Client: Which surface of the target does this minibinder cover?

Consultant: It lies across the C-terminal region of a Salegentibacter TonB protein, covering a helix where lysines flank nonpolar residues, a loop bearing aromatics and arginines, and the end of a strand. All structures and effects on binding here are computed rather than measured.

Client: The target sequence is: MKKLMFCFFLLIGSFAFAQNDVEVKGNTVTVKEKAPIWPGCESSEDQKKCFNQQLMKHVKNNYKYPRNAEGEFIRGKVVVKMHIDENGKTVVTSVKGDQKPVIAAVENMLKKMPEMKPGTRGGKPTKISYTLPLNL

The 69-residue starting binder is: SSEFEEKLERLVELKEEFEEAEREGRSAEELEEIIDEMFDVMLEIMDLIENEEQENEFQQLLYRLFNNQ

This is the structural model for those sequences.
Amino acid sequence: MKKLMFCFFLLIGSFAFAQNDVEVKGNTVTVKEKAPIWPGCESSEDQKKCFNQQLMKHVKNNYKYPRNAEGEFIRGKVVVKMHIDENGKTVVTSVKGDQKPVIAAVENMLKKMPEMKPGTRGGKPTKISYTLPLNL
Amino acid sequence: SSEFEEKLERLVELKEEFEEAEREGRSAEELEEIIDEMFDVMLEIMDLIENEEQENEFQQLLYRLFNNQ
Repeated sequence: MKKLMFCFFLLIGSFAFAQNDVEVKGNTVTVKEKAPIWPGCESSEDQKKCFNQQLMKHVKNNYKYPRNAEGEFIRGKVVVKMHIDENGKTVVTSVKGDQKPVIAAVENMLKKMPEMKPGTRGGKPTKISYTLPLNL
Repeated sequence: SSEFEEKLERLVELKEEFEEAEREGRSAEELEEIIDEMFDVMLEIMDLIENEEQENEFQQLLYRLFNNQ
């Protein structure tokens, strides 16, 4: 039985929810899951908050707005599907949106994601999936 | 009154400033400065959140500012 952890980011959303342990009601056994840890968040009292802040800083520092021929920003909405794999690497499975230059800019930003400490299930490294709606 | 509420108000002001600057055709560099400040203010708000009510208020504001203007 796989649990999906979601981190919504429309510059709103479910930041507080995606990184909490997901408890399966009605199950007979609760399996300990740990979310991936962003570099520098290892000693944070609230690693989910730290992760979300670091992700926001990453977008701020690494997203470059594409521009049209007139020099105006090409803005748009995308939905990113990705996971942090068993080695702590970010694997982007899709970036969907209606503005191709925005999709490319998001993909370039995601290529710069740092290596994380991988998430675990029952003490074993495991893939943790994310869906990130971005409104840029 | 509180610093949390002050930062929420600042975020609204910055979004309005961005929209006005965009409508006026200001330079991309000027627009980027406003965006950078909006990110900084959002990070400050996240640091100031102490309870679920504040979290919900922030989330509701973000939704209003960035999804259904």

Does E32S+L43K make it stick better? In binder helix 2, E32 pairs with target R67 and touches F73, while L43 rests on target Q53, M56 and K57.

Consultant: No, predicted binding is far worse, with no reliable placement of the binder. Lysine may suit the nonpolar contact with target M56 poorly, but the two replacements aren't separated. The start remains the working design, on which variants are built.

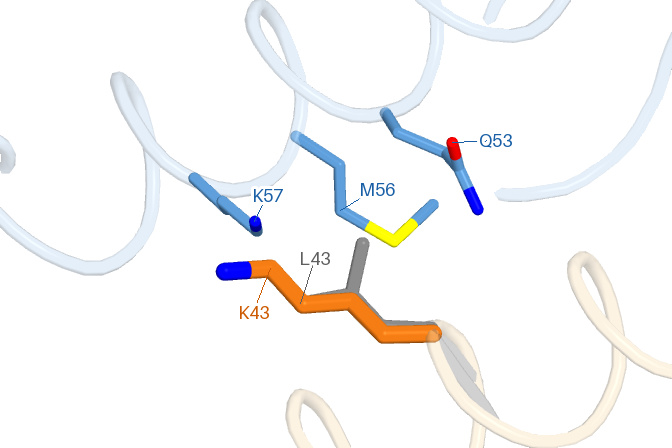
L43K is laid onto the earlier pose beside target Q53, M56 and K57, with the old side chain gray, the new one orange and target residues blue. Only one of the repeated predictions is pictured each time, with dashes for its possible hydrogen bonds; the text goes by what most predictions agree on, which may be fewer bonds.

Client: Does A28V+L31F make it a weaker binder? Both helix 2 residues lean on target F73, and A28 also meets target R67.

Consultant: Yes, it is predicted to be weaker, and its position becomes uncertain. Larger side chains may crowd this target loop.

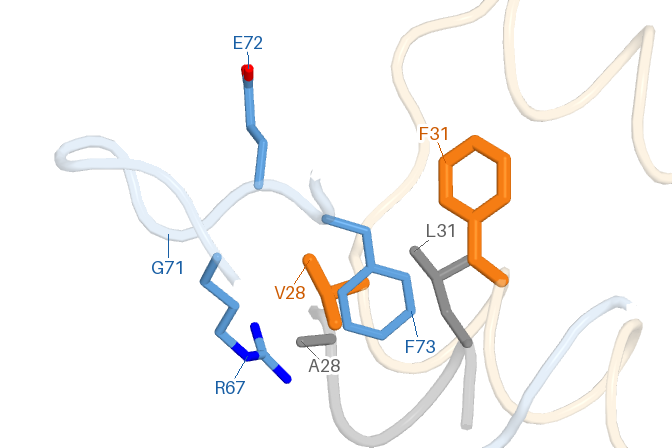
A28V+L31F is shown with target R67, G71, E72 and F73.

Client: Would E33V+N67F hurt the grip? E33 in helix 2 has no lasting target contact, and N67 in helix 3 grazes target K77 and N135.

Consultant: No, it is expected to improve it, and this becomes the working design. The binder shifts, and its F67 settles against target P133, L134 and N135. Since binder V33 has no steady partner, the likelier cause is the ring covering a partly nonpolar strand.

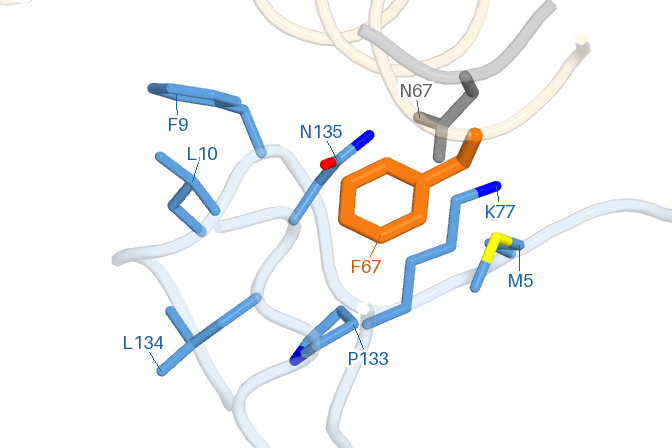
N67F is shown with target K77, P133, L134 and N135.

Client: Does I35M+F67N improve binding? I35 in helix 2 sits against target Y65 and F73, and binder F67 covers that strand.

Consultant: No, modelled binding is much worse, and no dependable pose emerges. Flexible methionine may fit the target's aromatics less snugly than branched isoleucine, while asparagine gives up the ring's packing.

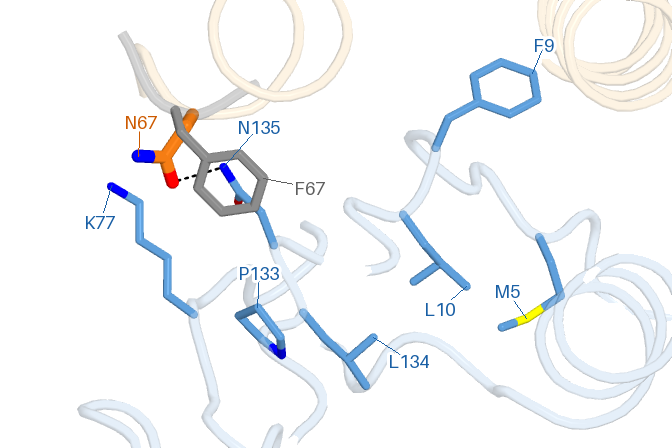
F67N appears beside target P133, L134 and N135.

Client: Does E22K+F66Y weaken binding? E22 in helix 1 forms a salt bridge with target R75. F66 in helix 3 touches target N135 and shares a backbone hydrogen bond with it.

Consultant: Yes, the prediction is weaker. Binder Y66 keeps those contacts, and binder I49 gains a backbone hydrogen bond with target K49. K22, however, puts positive charge near target R75, so repulsion is the likely cost.

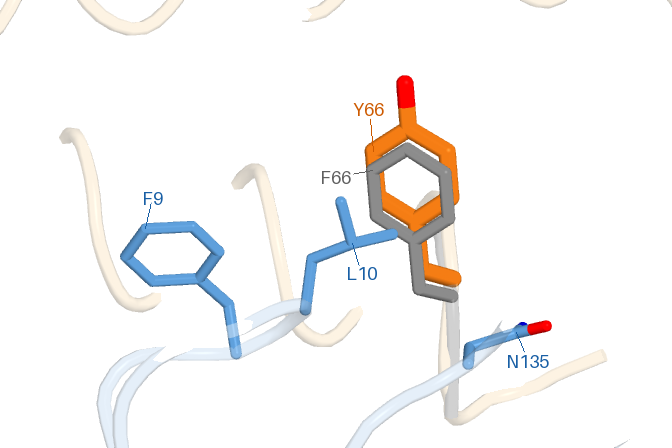
F66Y is drawn with target F9, L10 and N135.

Client: Would Y63F+N68W loosen the hold? Neither Y63 in helix 3 nor N68 in the following loop contacts the target consistently.

Consultant: Yes, the computed hold is far weaker. The binder can't be placed with confidence, and the contacts don't explain why.

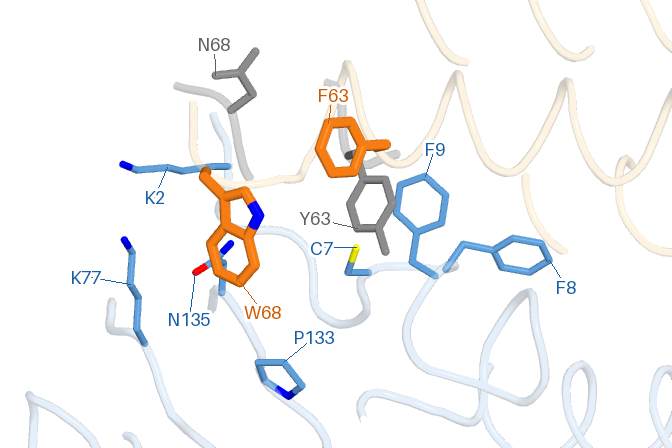
Y63F+N68W is shown near target C7, F8, F9, K77 and N135.

Client: Does E22M+E29D help it stick? Binder E22 pairs with target R75, and E29 in helix 2 with target R67.

Consultant: No, predicted binding falls sharply. The binder moves, its M22 only brushes target R75, and its D29 has no stable partner. Losing both salt bridges probably matters: methionine is uncharged, and aspartate has less reach than glutamate.

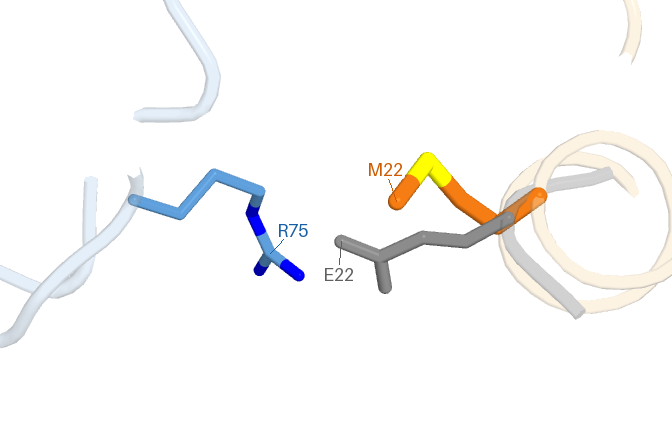
E22M appears beside target R75.

Client: Does M42G+F67Y make a weaker binder? M42 in helix 2 lies against target M56, and binder F67 against target P133, L134 and N135.

Consultant: Yes, weaker in the prediction. G42 hardly reaches target M56, and Y67 now meets target F6 and P133. Glycine removes packing and can destabilize a helix, while tyrosine's hydroxyl may redirect the ring. Either could be responsible.

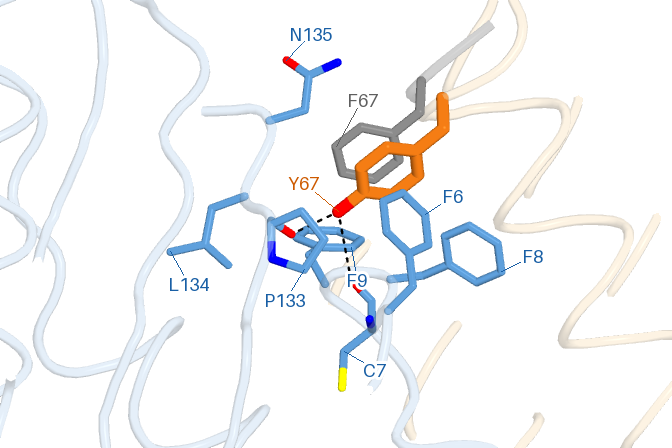
F67Y is drawn with target F6, P133, L134 and N135.

Client: Would M42Y+M46D hurt the grip? Both helix 2 methionines touch target M56. M46 also meets target N52 and Q53, with a backbone hydrogen bond to K49.

Consultant: Yes, it is expected to weaken greatly, leaving no trustworthy pose. A bulky ring and a carboxylate, which is costly to bury, may both fit poorly around target M56.

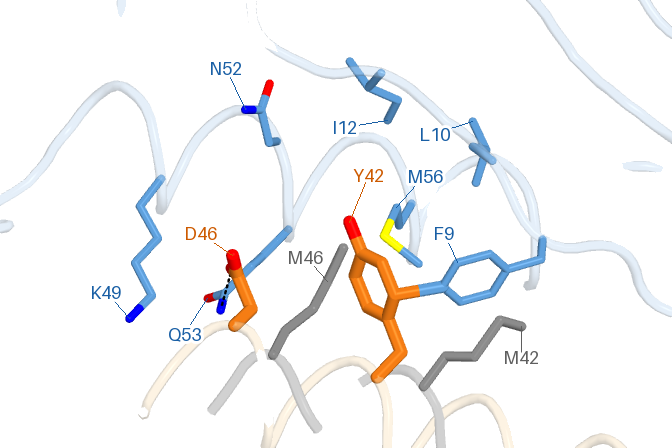
M42Y+M46D is shown with target K49, N52, Q53 and M56.

Client: Does A28P+E32S make it stick better? Binder A28 now touches target F73, as does binder E32, which still pairs with target R67.

Consultant: Yes, predicted binding improves, and both replacements join the working design. P28 rests on target R67 and F73, while S32 loses the salt bridge and only skims F73. Proline may steady the start of helix 2 while adding contact. Serine's presence here also suggests that L43K was the main problem in the first variant.

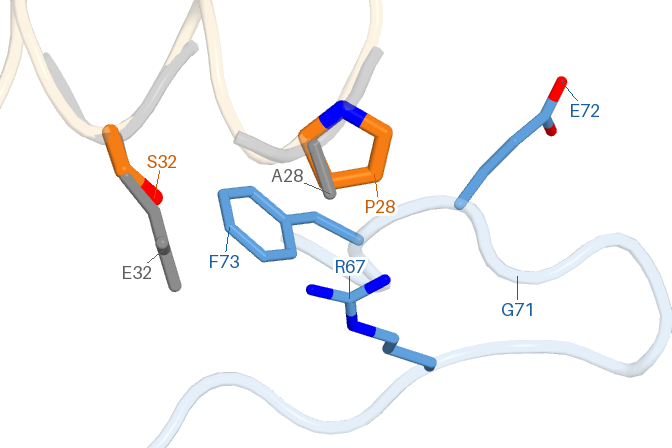
A28P+E32S appears beside target R67, G71, E72 and F73.

Client: Does M38L+L62M weaken it? Neither M38 in helix 2 nor L62 in helix 3 has a regular target partner.

Consultant: No, it is modelled as stronger, so both are carried forward. L38 still has no partner, M62 brushes target C7, and binder Q59 now lies against target F9. Adjusted packing between the binder's helices might help, though the contacts offer only a partial explanation.

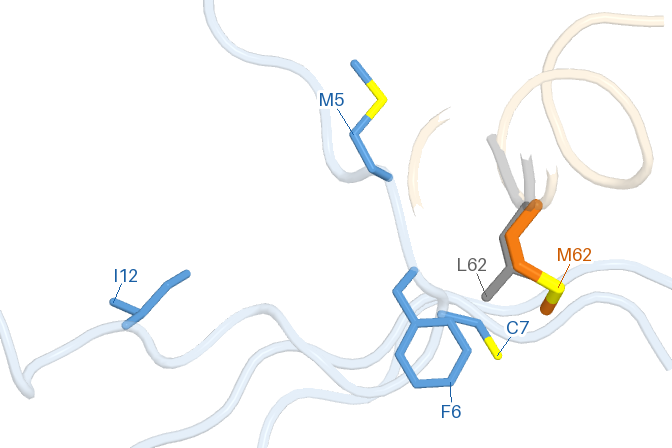
L62M is drawn with target M5, F6, C7 and I12.

Client: Would S32L+M42I cost it grip? Binder S32 skims target F73, and binder M42 rests on target M56.

Consultant: Yes, predicted binding weakens. L32 reaches target Y65 and F73, and I42 stays on target M56, but binder Q59 leaves target F9. The added bulk may disturb how the binder sits, so extra local contact needn't help.

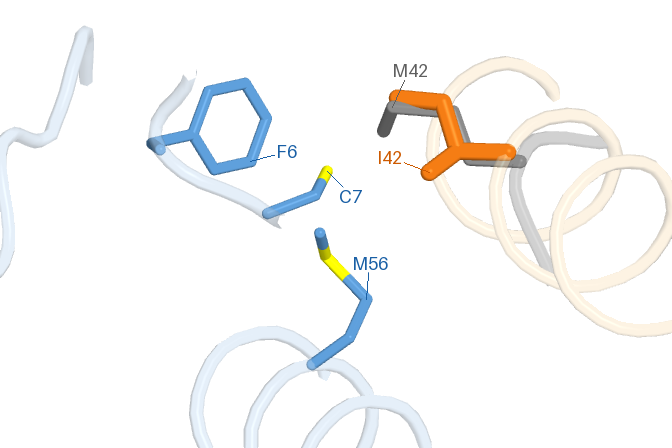
M42I is shown with target F6, C7 and M56.

Client: Does M42I+D47E improve binding? Binder M42 touches target M56, and D47 in helix 2 hydrogen-bonds to target Q53.

Consultant: No, computed binding stays roughly where it was, and the working design is unchanged. I42 keeps target M56, while E47 keeps the bond to target Q53 and adds a backbone hydrogen bond with target K49. Both look tolerable, which points toward S32L in the previous variant, unless the effects here cancel.

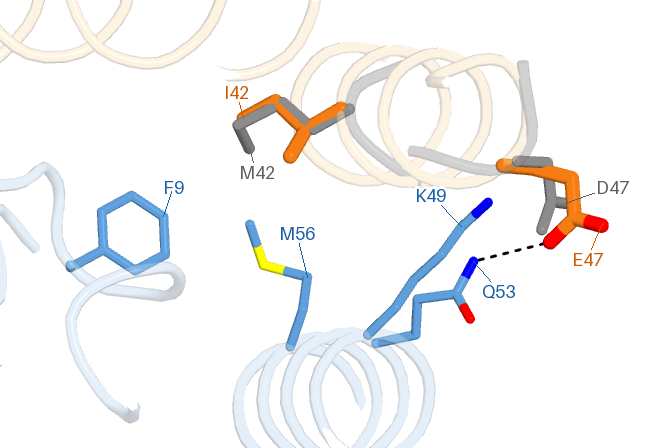
M42I+D47E appears with target K49, Q53 and M56.

Client: Does P28A+F67N give a weaker binder? Binder P28 touches target R67 and F73, and binder F67 now covers target C7, P133, L134 and N135.

Consultant: Yes, it is predicted to. A28 retains only target F73, and N67 just grazes target K77. Binder Q59 and F66 also lose their packing against target F9 and N135, respectively. The ring plausibly anchors helix 3, although losing proline may contribute.

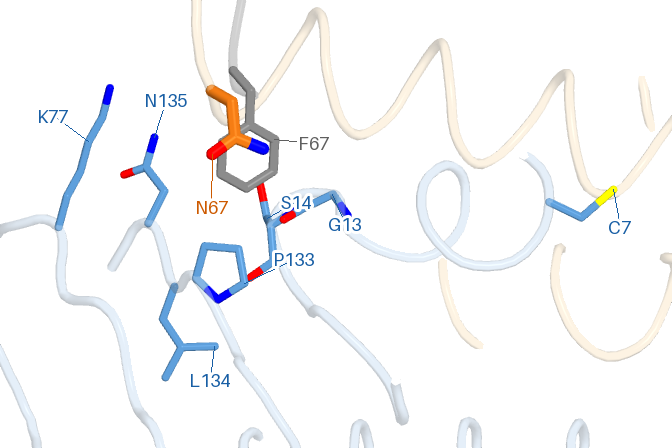
F67N is drawn with target C7, K77, P133, L134 and N135.

Client: Would P28S+F39M hurt the hold? Binder P28 meets target R67 and F73, and F39, midway along helix 2, sits on target M56, V59 and K60.

Consultant: Yes, the modelled loss is large. S28 touches target F73 and hydrogen-bonds to its backbone, but M39 misses target V59. Binder L31 and I35 lose target F73, and I35 also loses target Y65. The F39 ring may help seat the whole helix, though its effect isn't isolated.

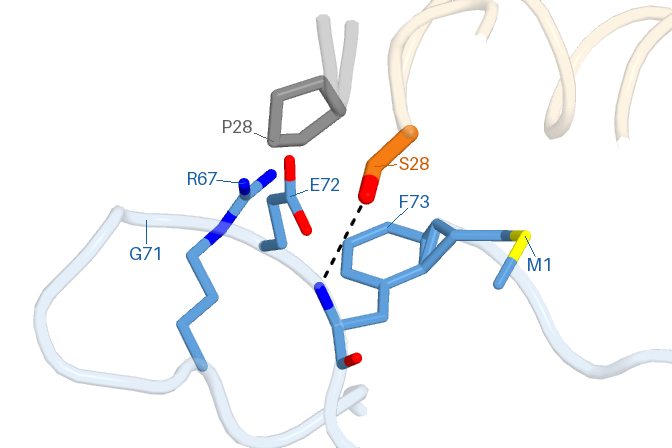
P28S is shown beside target R67, G71, E72 and F73.

Client: Does E22D+I49F make it stick better? Binder E22 pairs with target R75, and I49, in a binder loop, lightly touches target K49.

Consultant: No, predicted binding is far worse. D22 pairs with target K2 and R75, and F49 still only brushes target K49. The binder shifts, bringing its E55 near the similarly charged target D46, and helix 3 loses packing against target F9, L134 and N135. The shorter acid or the larger ring may drive that movement.

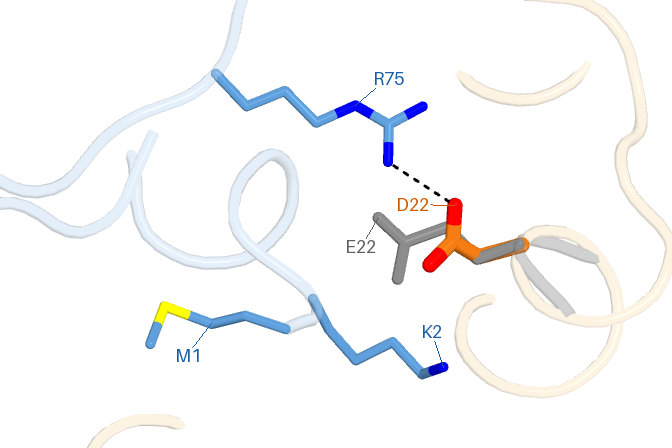
E22D is shown with target M1, K2 and R75, with the old binder laid onto the new pose.

Client: Which design comes out best overall?

Consultant: The one carrying A28P+E32S+E33V+M38L+L62M+N67F, predicted to bind far better than the start, with a confidently modelled interface. Its sequence is: SSEFEEKLERLVELKEEFEEAEREGRSPEELSVIIDELFDVMLEIMDLIENEEQENEFQQLMYRLFFNQ

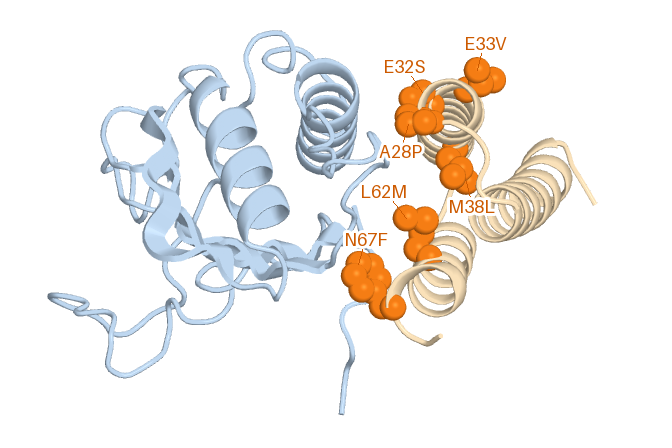
The final complex shows the target in pale blue and the binder in pale orange, with side chains that differ from the start as orange spheres.

Client: What does this target want from a binder?

Consultant: The predictions favor a nonpolar face on helix 2. Binder F39, M42, L43 and M46 cover the target helix around M56, with isoleucine apparently tolerated at 42. Binder P28, L31 and I35 gather around target F73, and in helix 3, phenylalanine at 67 covers target P133 to N135. Around these, the predictions favor acids: binder E22, E29 and D40 pair with target R75, R67 and K60, respectively, and binder D47 hydrogen-bonds to target Q53.

Because replacements come in pairs, individual preferences are inferences. On the binder, the predictions argue against charge at 43 or 46, glycine or tyrosine at 42, bulkier nonpolar groups at 31 or 32, and methionine at 35 or 39. They also favor keeping the full-length glutamates at 22 and 29 and the phenylalanine at 67.